# Edits to a minibinder against Rhizobium meliloti GlxC

Target, protein GlxC from Rhizobium meliloti: MPVIDLATTPLREFNRSLHNIQQGSNDLSYEVANPRGSHAVAVGIDGPVVVDVNGSVGYYCAGMNDGGTVTVHGSAGPGVAENMMSGKVVIEGDASQYAGATGRGGLLVIKGNAASRCGISMKGIDIVVHGNIGHMSAFMGQSGHLVVLGDAGDALGDSLYEAKLFVRGTVKSLGADCIEKEMRPEHLQKLAELLEKADVKDVRPEEFKRYGSARKLYNFNIDNADAY

Starting binder: MREYTARAFVPDDDNESKNSVYTAHFDDGGQLTFMVNKKGDISEVHYHGYKELDPDEDFLKEVIDNSEVYYY

In silico complex, binder last:
Amino acid sequence: MPVIDLATTPLREFNRSLHNIQQGSNDLSYEVANPRGSHAVAVGIDGPVVVDVNGSVGYYCAGMNDGGTVTVHGSAGPGVAENMMSGKVVIEGDASQYAGATGRGGLLVIKGNAASRCGISMKGIDIVVHGNIGHMSAFMGQSGHLVVLGDAGDALGDSLYEAKLFVRGTVKSLGADCIEKEMRPEHLQKLAELLEKADVKDVRPEEFKRYGSARKLYNFNIDNADAY
Amino acid sequence: MREYTARAFVPDDDNESKNSVYTAHFDDGGQLTFMVNKKGDISEVHYHGYKELDPDEDFLKEVIDNSEVYYY
């Protein structure tokens, strides 16, 4: 596994190396030293690259991820995994605001806390937060799943569409058109799957409450409602 | 006009199918994203926020000019 030292290798050069791996390289795994809060670490991955970042990162780490696996052994600044299309991103520390914003797919795992606006405008990403989330999380969420093992702040799920929210802790307040909904077997099954993928142990899906749209702001087709 | 912080993620190769992605985060928590191809055409303009925004061409050009650039 090559070690890329961002103290001596320009970030631009490292990010470029994460693309077009079909050029005969057998190096699909990278270890990154000395990120030191650098912005845009591991942006634009478009293949099954594995990146281990040994330290904390700044803005937009692993943004636009499409198929990569990125693990940050530290905390992440705003917008981690924003615009993710597929793959997996794991933050071992805390994330800042906008974690997973506008994500279309893949899995974001935050083992610490996330801040405000976690998962805003999510449209297919799955996000699992082991700790707490801040205010306005899942704002305008169109689809996907947000799983929170801790507490949620104010205005959870404001203007929510088809995204499904699962919170084990307390919710300070619900946003407009967001209500607690029945936990059905398909929700329990999906939640169990996400907990396993996020390496969550000794937590039962039945410990969570589900939140979703009250169906007042949108013209839902109920037959198209789906537990994805 | 609301204060915002904008960033651009620009392809560092000659792949004509890759776009630059612009993201602007407003002080009130709103988010604007859009793409720019290598010819300069703007597409995929999306705004998510409480307050209304009319992201006309002049505003999008302002965002482009104010963006901190990162290459990928």
């Amino acid at each position: 596994m090559p070690v890329i030292d961002l103290a001596t290798t320009p970030l631009r050069e490292f990010n470029r190396s994460l693309h077009n791996i079909q050029q005969g390289s057998n190096d699909l795994s990278y270890e990154v030293a000395n990120p030191r809060g650098s912005h845009a670490v591991a942006v634009g991955i478009d293949g099954p690259v594995v990146v281990d970042v040994n330290g904390s990162v700044g803005y937009y780490c692993a943004g636009m991820n499409d198929g990569g696996t990125v693990t940050v052994h530290g905390s992440a600044g705003p917008g981690v995994a924003e615009n993710m299309m597929s793959g997996k991103v794991v933050i071992e520390g805390d994330a800042s605001q906008y974690a997973g914003a506008t994500g279309r797919g893949g899995l974001l795992v935050i083992k610490g806390n996330a801040a405000s606006r976690c998962g805003i405008s999510m449209k297919g990403i799955d996000i699992v937060v082991h700790g707490n989330i801040g205010h306005m999380s899942a704002f305008m969420g169109q689809s996907g799943h947000l799983v929170v093992l801790g507490d949620a702040g104010d205005a959870l799920g404001d203007s929510l569409y088809e995204a499904k929210l699962f919170v084990r802790g307390t919710v300070k307040s619900l946003g407009a058109d967001c209500i607690e909904k029945e936990m059905r077997p398909e929700h329990l099954q999906k939640l169990a799957e996400l907990l396993e993928k996020a390496d969550v142990k000794d937590v039962r899906p039945e410990e969570f409450k589900r939140y979703g749209s009250a169906r007042k702001l949108y013209n839902f087709n109920i037959d198209n409602a789906d537990a994805y | 006009m609301r204060e915002y912080t904008a960033r651009a993620f620009v392809p560092d190769d000659d792949n004509e199918s890759k776009n630059s992605v612009y993201t602007a985060h407003f002080d009130d928590g709103g988010q604007l994203t859009f793409m720019v191809n290598k010819k300069g055409d703007i597409s995929e303009v999306h705004y998510h926020g409480y307050k209304e925004l009319d992201p006309d061409e002049d505003f999008l050009k302002e965002v482009i000019d104010n963006s901190e650039v990162y290459y990928y």

All structures and changes in binding described here were computed, not measured.

## Step 1: H25→E + Q31→F

With H25→E + Q31→F, on strands 2 and 3 of the binder, the modelled interface improved greatly. Binder Q31 had touched target I120 and hydrogen-bonded to target E82. The phenylalanine gave up that bond and lay against both Y98 and I120 of the target, whose aromatic and aliphatic surfaces plausibly suited a nonpolar ring. Binder E25 kept the histidine's contact with target Y98 and added a hydrogen bond to it. The binder also shifted on the target, and the gain could not be assigned to either edit alone. Both were carried forward in the new parent sequence.

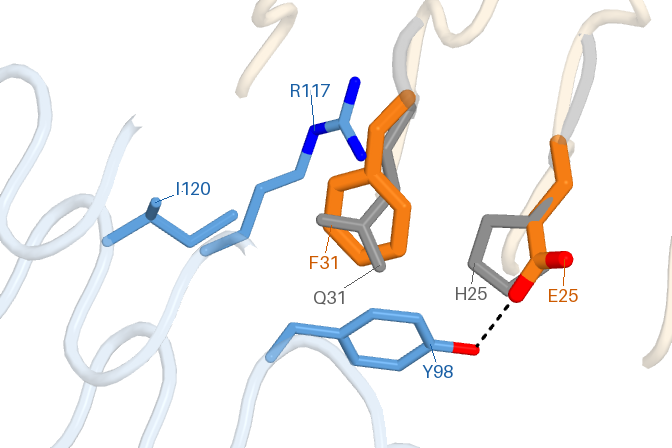
Q31→F and H25→E, with the old binder laid onto the new pose, old side chains in gray, new ones in orange, and target Y98, R117 and I120 in blue. These views use one predicted model apiece and draw its polar contacts as dashes; only those that persist from model to model count as bonds in the text.

## Step 2: P55→Y

The loop edit P55→Y left predicted affinity about the same. Neither proline nor tyrosine made lasting contact with the target, so the added ring apparently had no surface to act on. Some contacts changed elsewhere without net benefit, and the parent sequence was retained.

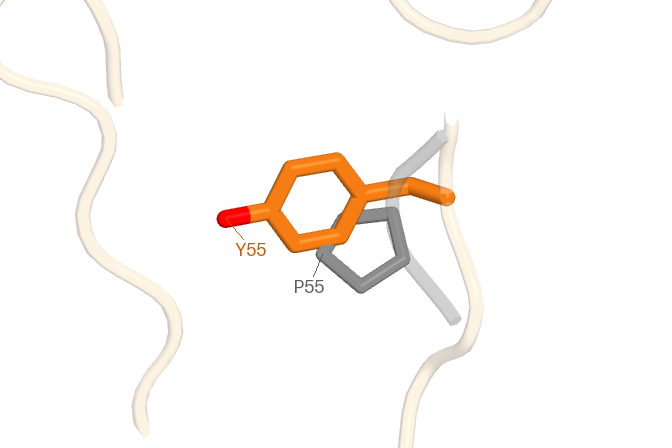
P55→Y, with no target residue near enough to be drawn.

## Step 3: V45→L + Y72→W

The variant carrying V45→L + Y72→W was expected to be a weaker binder than the parent sequence and was dropped. Binder loop position 45 had no persistent target contact with either side chain. At the binder's C-terminus, tryptophan met the same target residues as tyrosine had: H19, V43, G44 and M64. Elsewhere, binder D13 and K18 lost contacts with target H19, and binder F9 parted from target A40. The larger ring may have disturbed these neighbours, although an indirect effect of L45 was also possible.

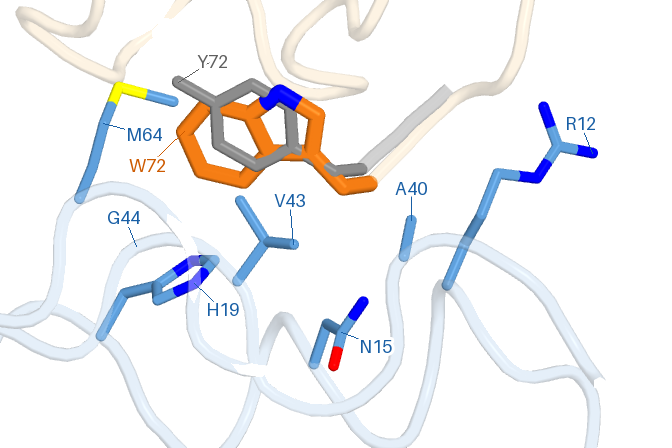
Y72→W among target residues including H19, V43, G44 and M64.

## Step 4: Y72→I

Predicted affinity was much lower after Y72→I, which was not kept. The isoleucine still touched target H19 and V43 but no longer reached G44 or M64. The binder shifted, and its F9 lost contact with target A40 and Y59. A short, branched side chain probably could not span the patch that the tyrosine ring had covered.

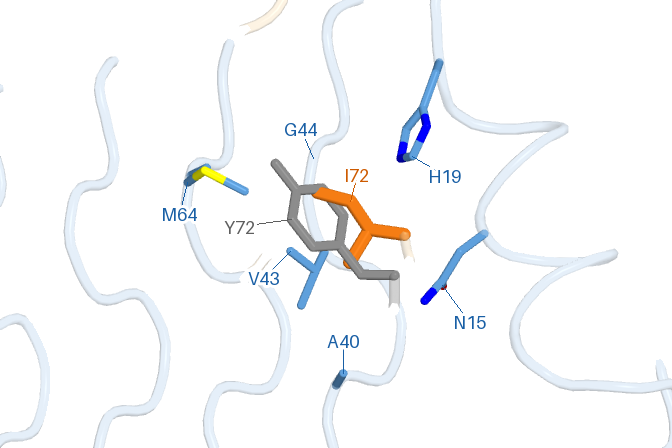
Y72→I with target N15, H19, A40, V43, G44 and M64.

## Step 5: F9→M

On strand 1, F9→M was predicted to destabilize the complex. The phenylalanine had rested against target A40, Y59 and Y60, whereas methionine retained the tyrosines and lost A40. Because both side chains are hydrophobic, the result suggested that the flat, rigid shape of the ring mattered here. The parent sequence kept F9.

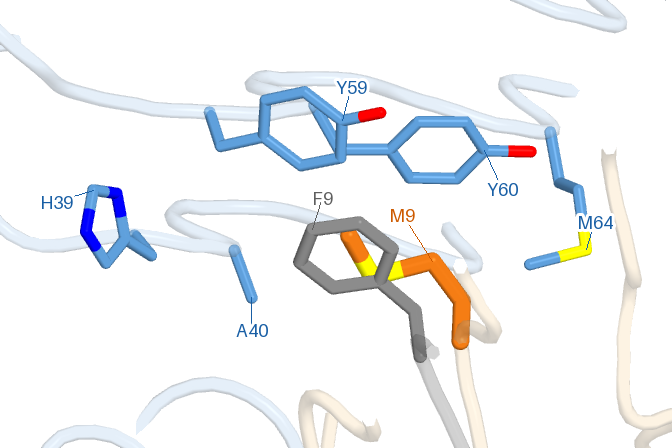
F9→M beside target H39, A40, Y59, Y60 and M64.

## Step 6: D12→Y + M35→D

The modelled interface deteriorated with D12→Y + M35→D, and neither edit was adopted. Binder D12, in a loop, had formed salt bridges with R12 and R16 on a target helix; the uncharged tyrosine merely leaned on R12. On strand 3, binder M35 had contacted target N83, but aspartate found no regular partner. The binder moved, and its D13 took up salt bridges with the same arginines. The setback could therefore have come from either edit, and could not simply be blamed on the lost charge at position 12.

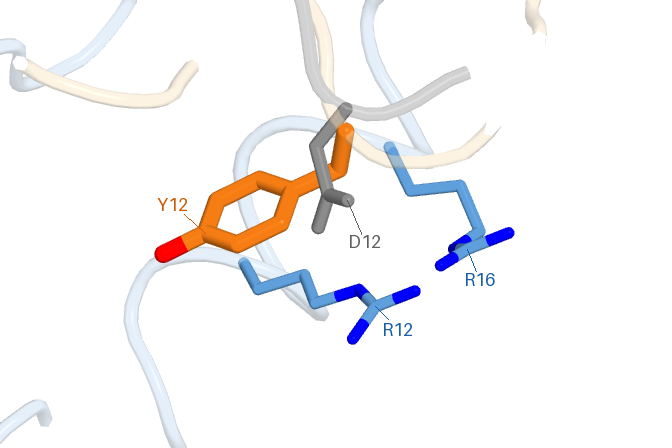
D12→Y next to target R12 and R16.

## Step 7: R7→Y + Y70→F

Predicted affinity was higher with R7→Y + Y70→F, and this variant became the parent sequence. On strand 1, binder Y7 lay against target Y59 as the arginine had, but lacked its hydrogen bond to target Y98. On strand 6, binder F70 preserved the contact with target H39, suggesting that the hydroxyl was dispensable. Binder T33 gained a hydrogen bond to target E82, while binder E25 lost its bond to target Y98. These exchanges did not clearly explain the gain or show which edit produced it.

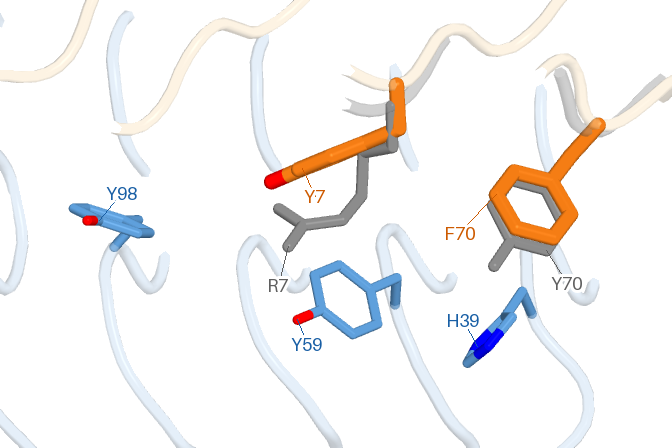
R7→Y and Y70→F with target H39, Y59 and Y98.

## Step 8: H48→N + Y50→R

Together, H48→N + Y50→R made little difference to the predicted stability of the complex. On strand 5, binder N48 kept the histidine's hydrogen bond to target S121 and its contacts with I120 and F139, but lost M140. In the following loop, binder R50 stayed against target M136 and formed a salt bridge with target D158. The new charge pair may have offset the reduced packing, or both changes may have been minor. The parent sequence stood.

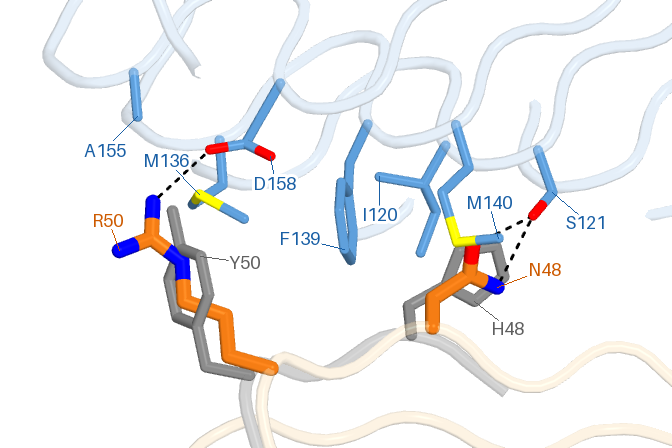
H48→N and Y50→R near target residues including I120, S121, M136, F139, M140 and D158.

## Step 9: G29→W + F31→K

The strand 3 edits G29→W + F31→K were predicted to destabilize the complex severely and were discarded. In the parent sequence, the backbone of binder G29 had hydrogen-bonded to target R117, and binder F31 had covered target Y98 and I120. The variant could not be placed reliably on the target, so its contacts were unknown. Bulk in place of glycine, or a charge on a largely nonpolar patch, could each have been responsible.

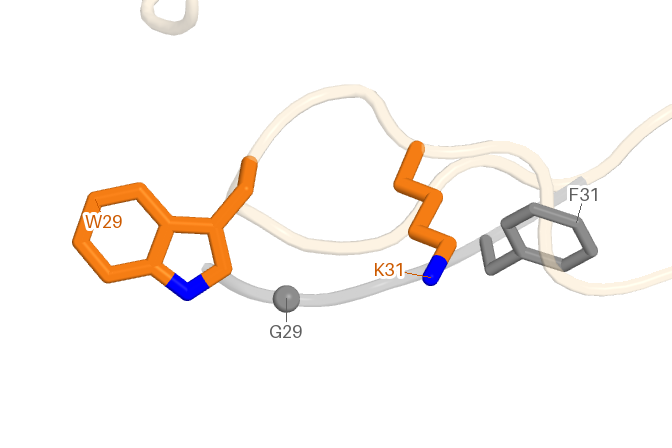
F31→K and G29→W, with the old binder laid onto the new pose and no target residue close enough to be drawn.

## Step 10: H48→A

H48→A gave a design expected to be a stronger binder, and it became the parent sequence. The alanine lost the contact and hydrogen bond with target S121 but remained against target I120, F139 and M140. Binder F31 additionally reached target A101, and binder S17 bonded to target N20. Asparagine had preserved the S121 bond in step 8, alongside another edit, without a net gain. That bond thus appeared dispensable, and a small nonpolar side chain probably fitted these hydrophobic surroundings more comfortably.

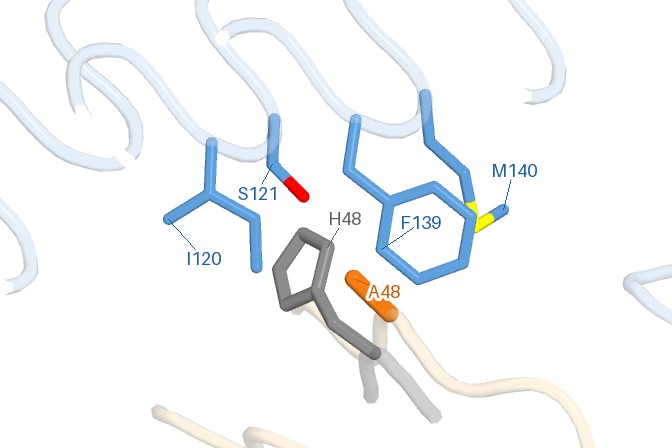
H48→A with target I120, S121, F139 and M140.

## Step 11: K18→F + F31→E

With K18→F + F31→E, the modelled interface deteriorated sharply, and the parent sequence was left unchanged. Binder K18, in a loop, had touched target H19, hydrogen-bonded to the backbone of target G44 and paired with target D46. Binder F31 had sat against target Y98, A101 and I120. No dependable binding arrangement emerged for the variant. Phenylalanine could not have supplied the lysine's polar bonds, and glutamate was probably ill suited to the nonpolar patch. Either charge at position 31 had now accompanied a large predicted loss, though neither was tested alone.

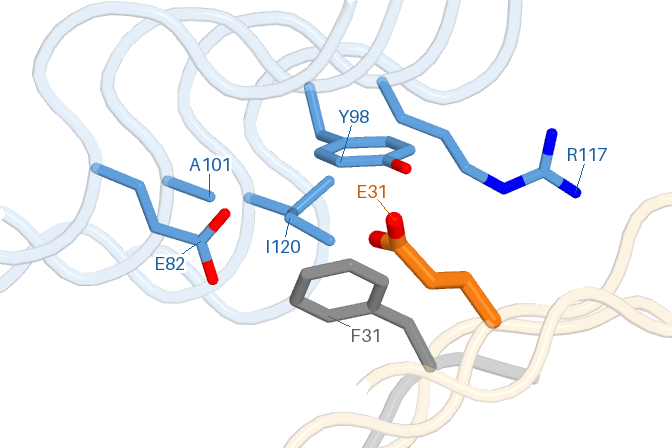
F31→E with target E82, Y98, A101, R117 and I120.

## Step 12: N15→T + H46→Y

The pair N15→T + H46→Y lowered predicted affinity and was set aside. Binder N15, in a loop, had only grazed target H19 and N20, and threonine made no sustained contact. On strand 5, binder H46 had touched target T102 and K123 and hydrogen-bonded to the latter; tyrosine kept only the packing against K123. The salt bridge from binder D12 to target R16 also disappeared. Position 46 seemed the likelier cause because it had more to lose, but the edits were not separated.

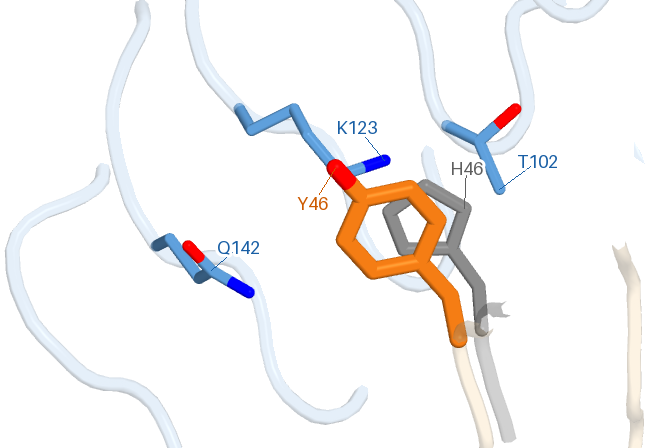
H46→Y beside target T102, K123 and Q142.

## Step 13: Y7→V + E52→N

After Y7→V + E52→N, the design was expected to bind about as well as the parent sequence, which was retained. Binder V7 still contacted target Y59, and binder loop position 52 had no steady partner before or after. Gains and losses elsewhere appeared to balance. An aromatic ring therefore seemed unnecessary at position 7, at least in this combination.

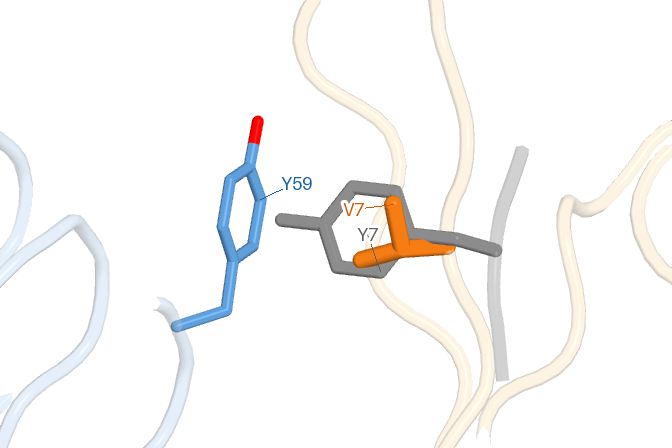
Y7→V next to target Y59.

## Step 14: M35→I

M35→I probably lowered predicted affinity, although the result was uncertain. The methionine had extended from strand 3 to target M64 and N83, which isoleucine only brushed. Together with the contact lost by aspartate in step 6, this suggested that a long side chain was needed to reach the target from here. The edit was not carried forward.

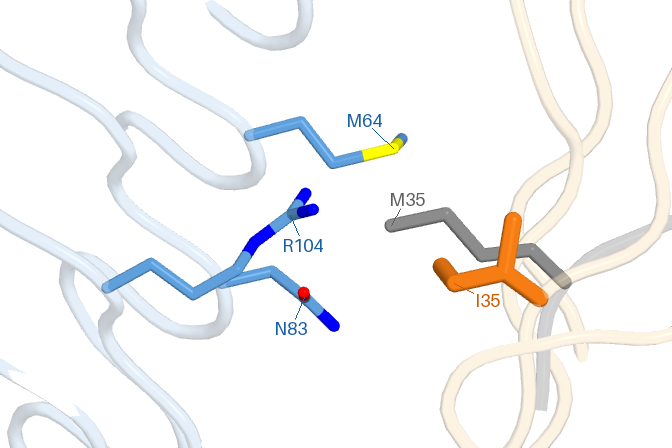
M35→I with target M64, N83 and R104.

## Step 15: G29→A + F70→N

The G29→A + F70→N variant was expected to be a far weaker binder and was rejected. Its position on the target was too uncertain to show what became of the backbone bond from binder G29 to target R117, or of the contact between binder F70 and target H39. As in step 9, replacing G29 accompanied a large loss, perhaps because the site had no room for a side chain. Removing the ring at position 70 was an equally possible cause.

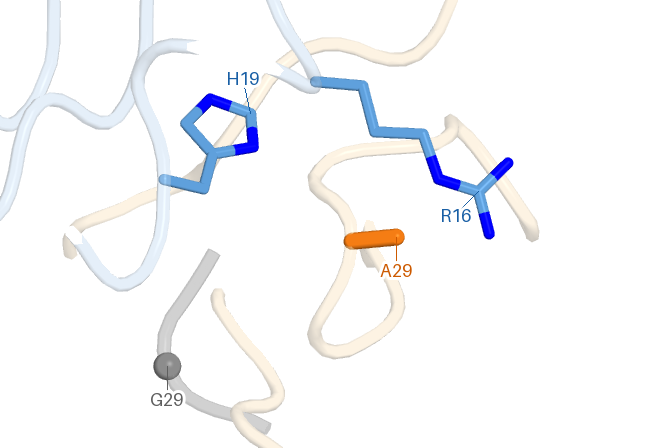
G29→A, with the old binder laid onto the new pose and target R16 and H19 drawn.

## Step 16: K18→F + Y72→F

K18→F + Y72→F was predicted to destabilize the complex greatly, so the parent sequence was kept. Binder F18 still touched target H19 but lost the salt bridge with target D46 and the hydrogen bond to the backbone of target G44. Binder F72 retained the tyrosine's contacts with target H19, V43 and M64, although its backbone no longer bonded to target N15. Both variants containing K18→F fared badly, which pointed to the lysine's polar bonds without excluding a role for the hydroxyl of Y72.

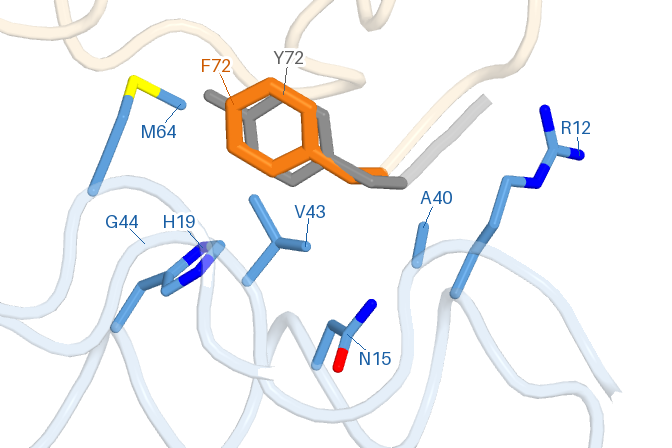
Y72→F among target residues including N15, H19, V43 and M64.

## Step 17: E44→Q

Predicted affinity was essentially unchanged by the loop edit E44→Q, which was not adopted. Binder E44 had formed salt bridges with target R104 and K123, whereas glutamine made only marginal contact with them. These charge pairs apparently added little, as can happen when water competes for charged groups. A regained hydrogen bond from binder T33 to target E82 may also have compensated.

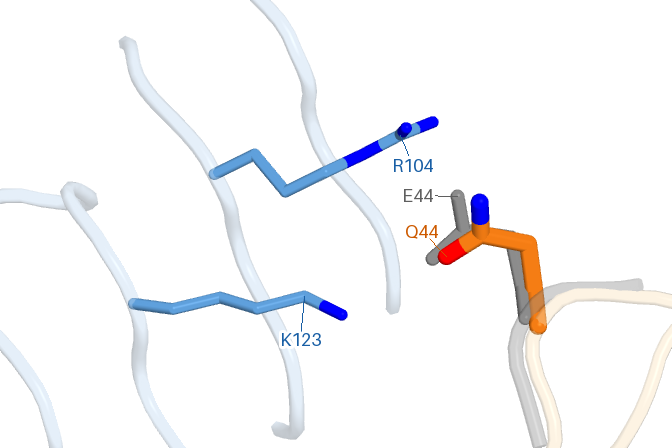
E44→Q beside target R104 and K123.

## Final design: R7→Y + H25→E + Q31→F + H48→A + Y70→F

The best design was the parent sequence established in step 10, which also carried the edits of steps 1 and 7. Its interface was modelled with confidence, and its predicted affinity was much higher than that of the starting binder.

Final binder: MREYTAYAFVPDDDNESKNSVYTAEFDDGGFLTFMVNKKGDISEVHYAGYKELDPDEDFLKEVIDNSEVFYY

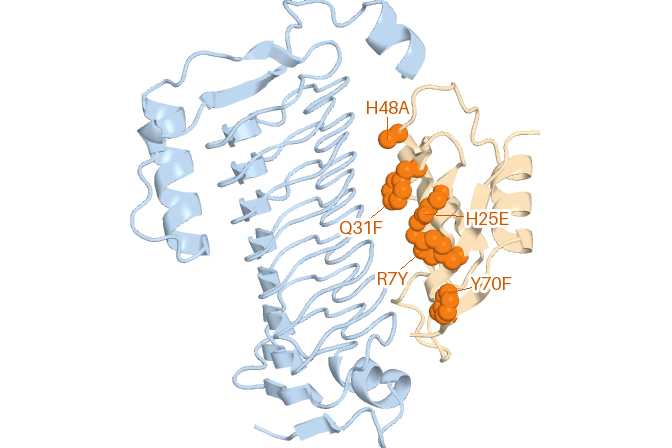
The whole final complex, with the target in pale blue, the binder in pale orange and the side chains that differ from the start as orange spheres.

## What the predictions favored against GlxC

The predictions favored nonpolar side chains matched in size to each target patch. These were binder F31 against target Y98, A101 and I120, introduced together with E25; a small A48 against target I120, F139 and M140; an aromatic F9 against target A40, Y59 and Y60; and Y72 across target H19, V43 and M64. A long methionine was probably preferred at binder position 35. Tyrosine or valine served at position 7, facing target Y59, and phenylalanine at position 70, facing target H39.

The polar contacts that appeared worth preserving joined binder K18 to target G44 and D46, binder D12 to target R12 and R16, binder H46 to target K123, and the backbone of binder G29 to target R117, although this evidence came from paired edits. The hydrogen bond to target S121 and the salt bridges of binder E44 seemed expendable, and edits at binder positions without target contact brought no evident gain.

The predictions most directly disfavored exchanging the rings of binder F9 and Y72 for methionine and isoleucine, respectively. Paired edits also argued against a charge at position 31, replacing G29, removing the charge of K18, tyrosine at 12 or 46, aspartate at 35, asparagine at 70 and tryptophan at 72.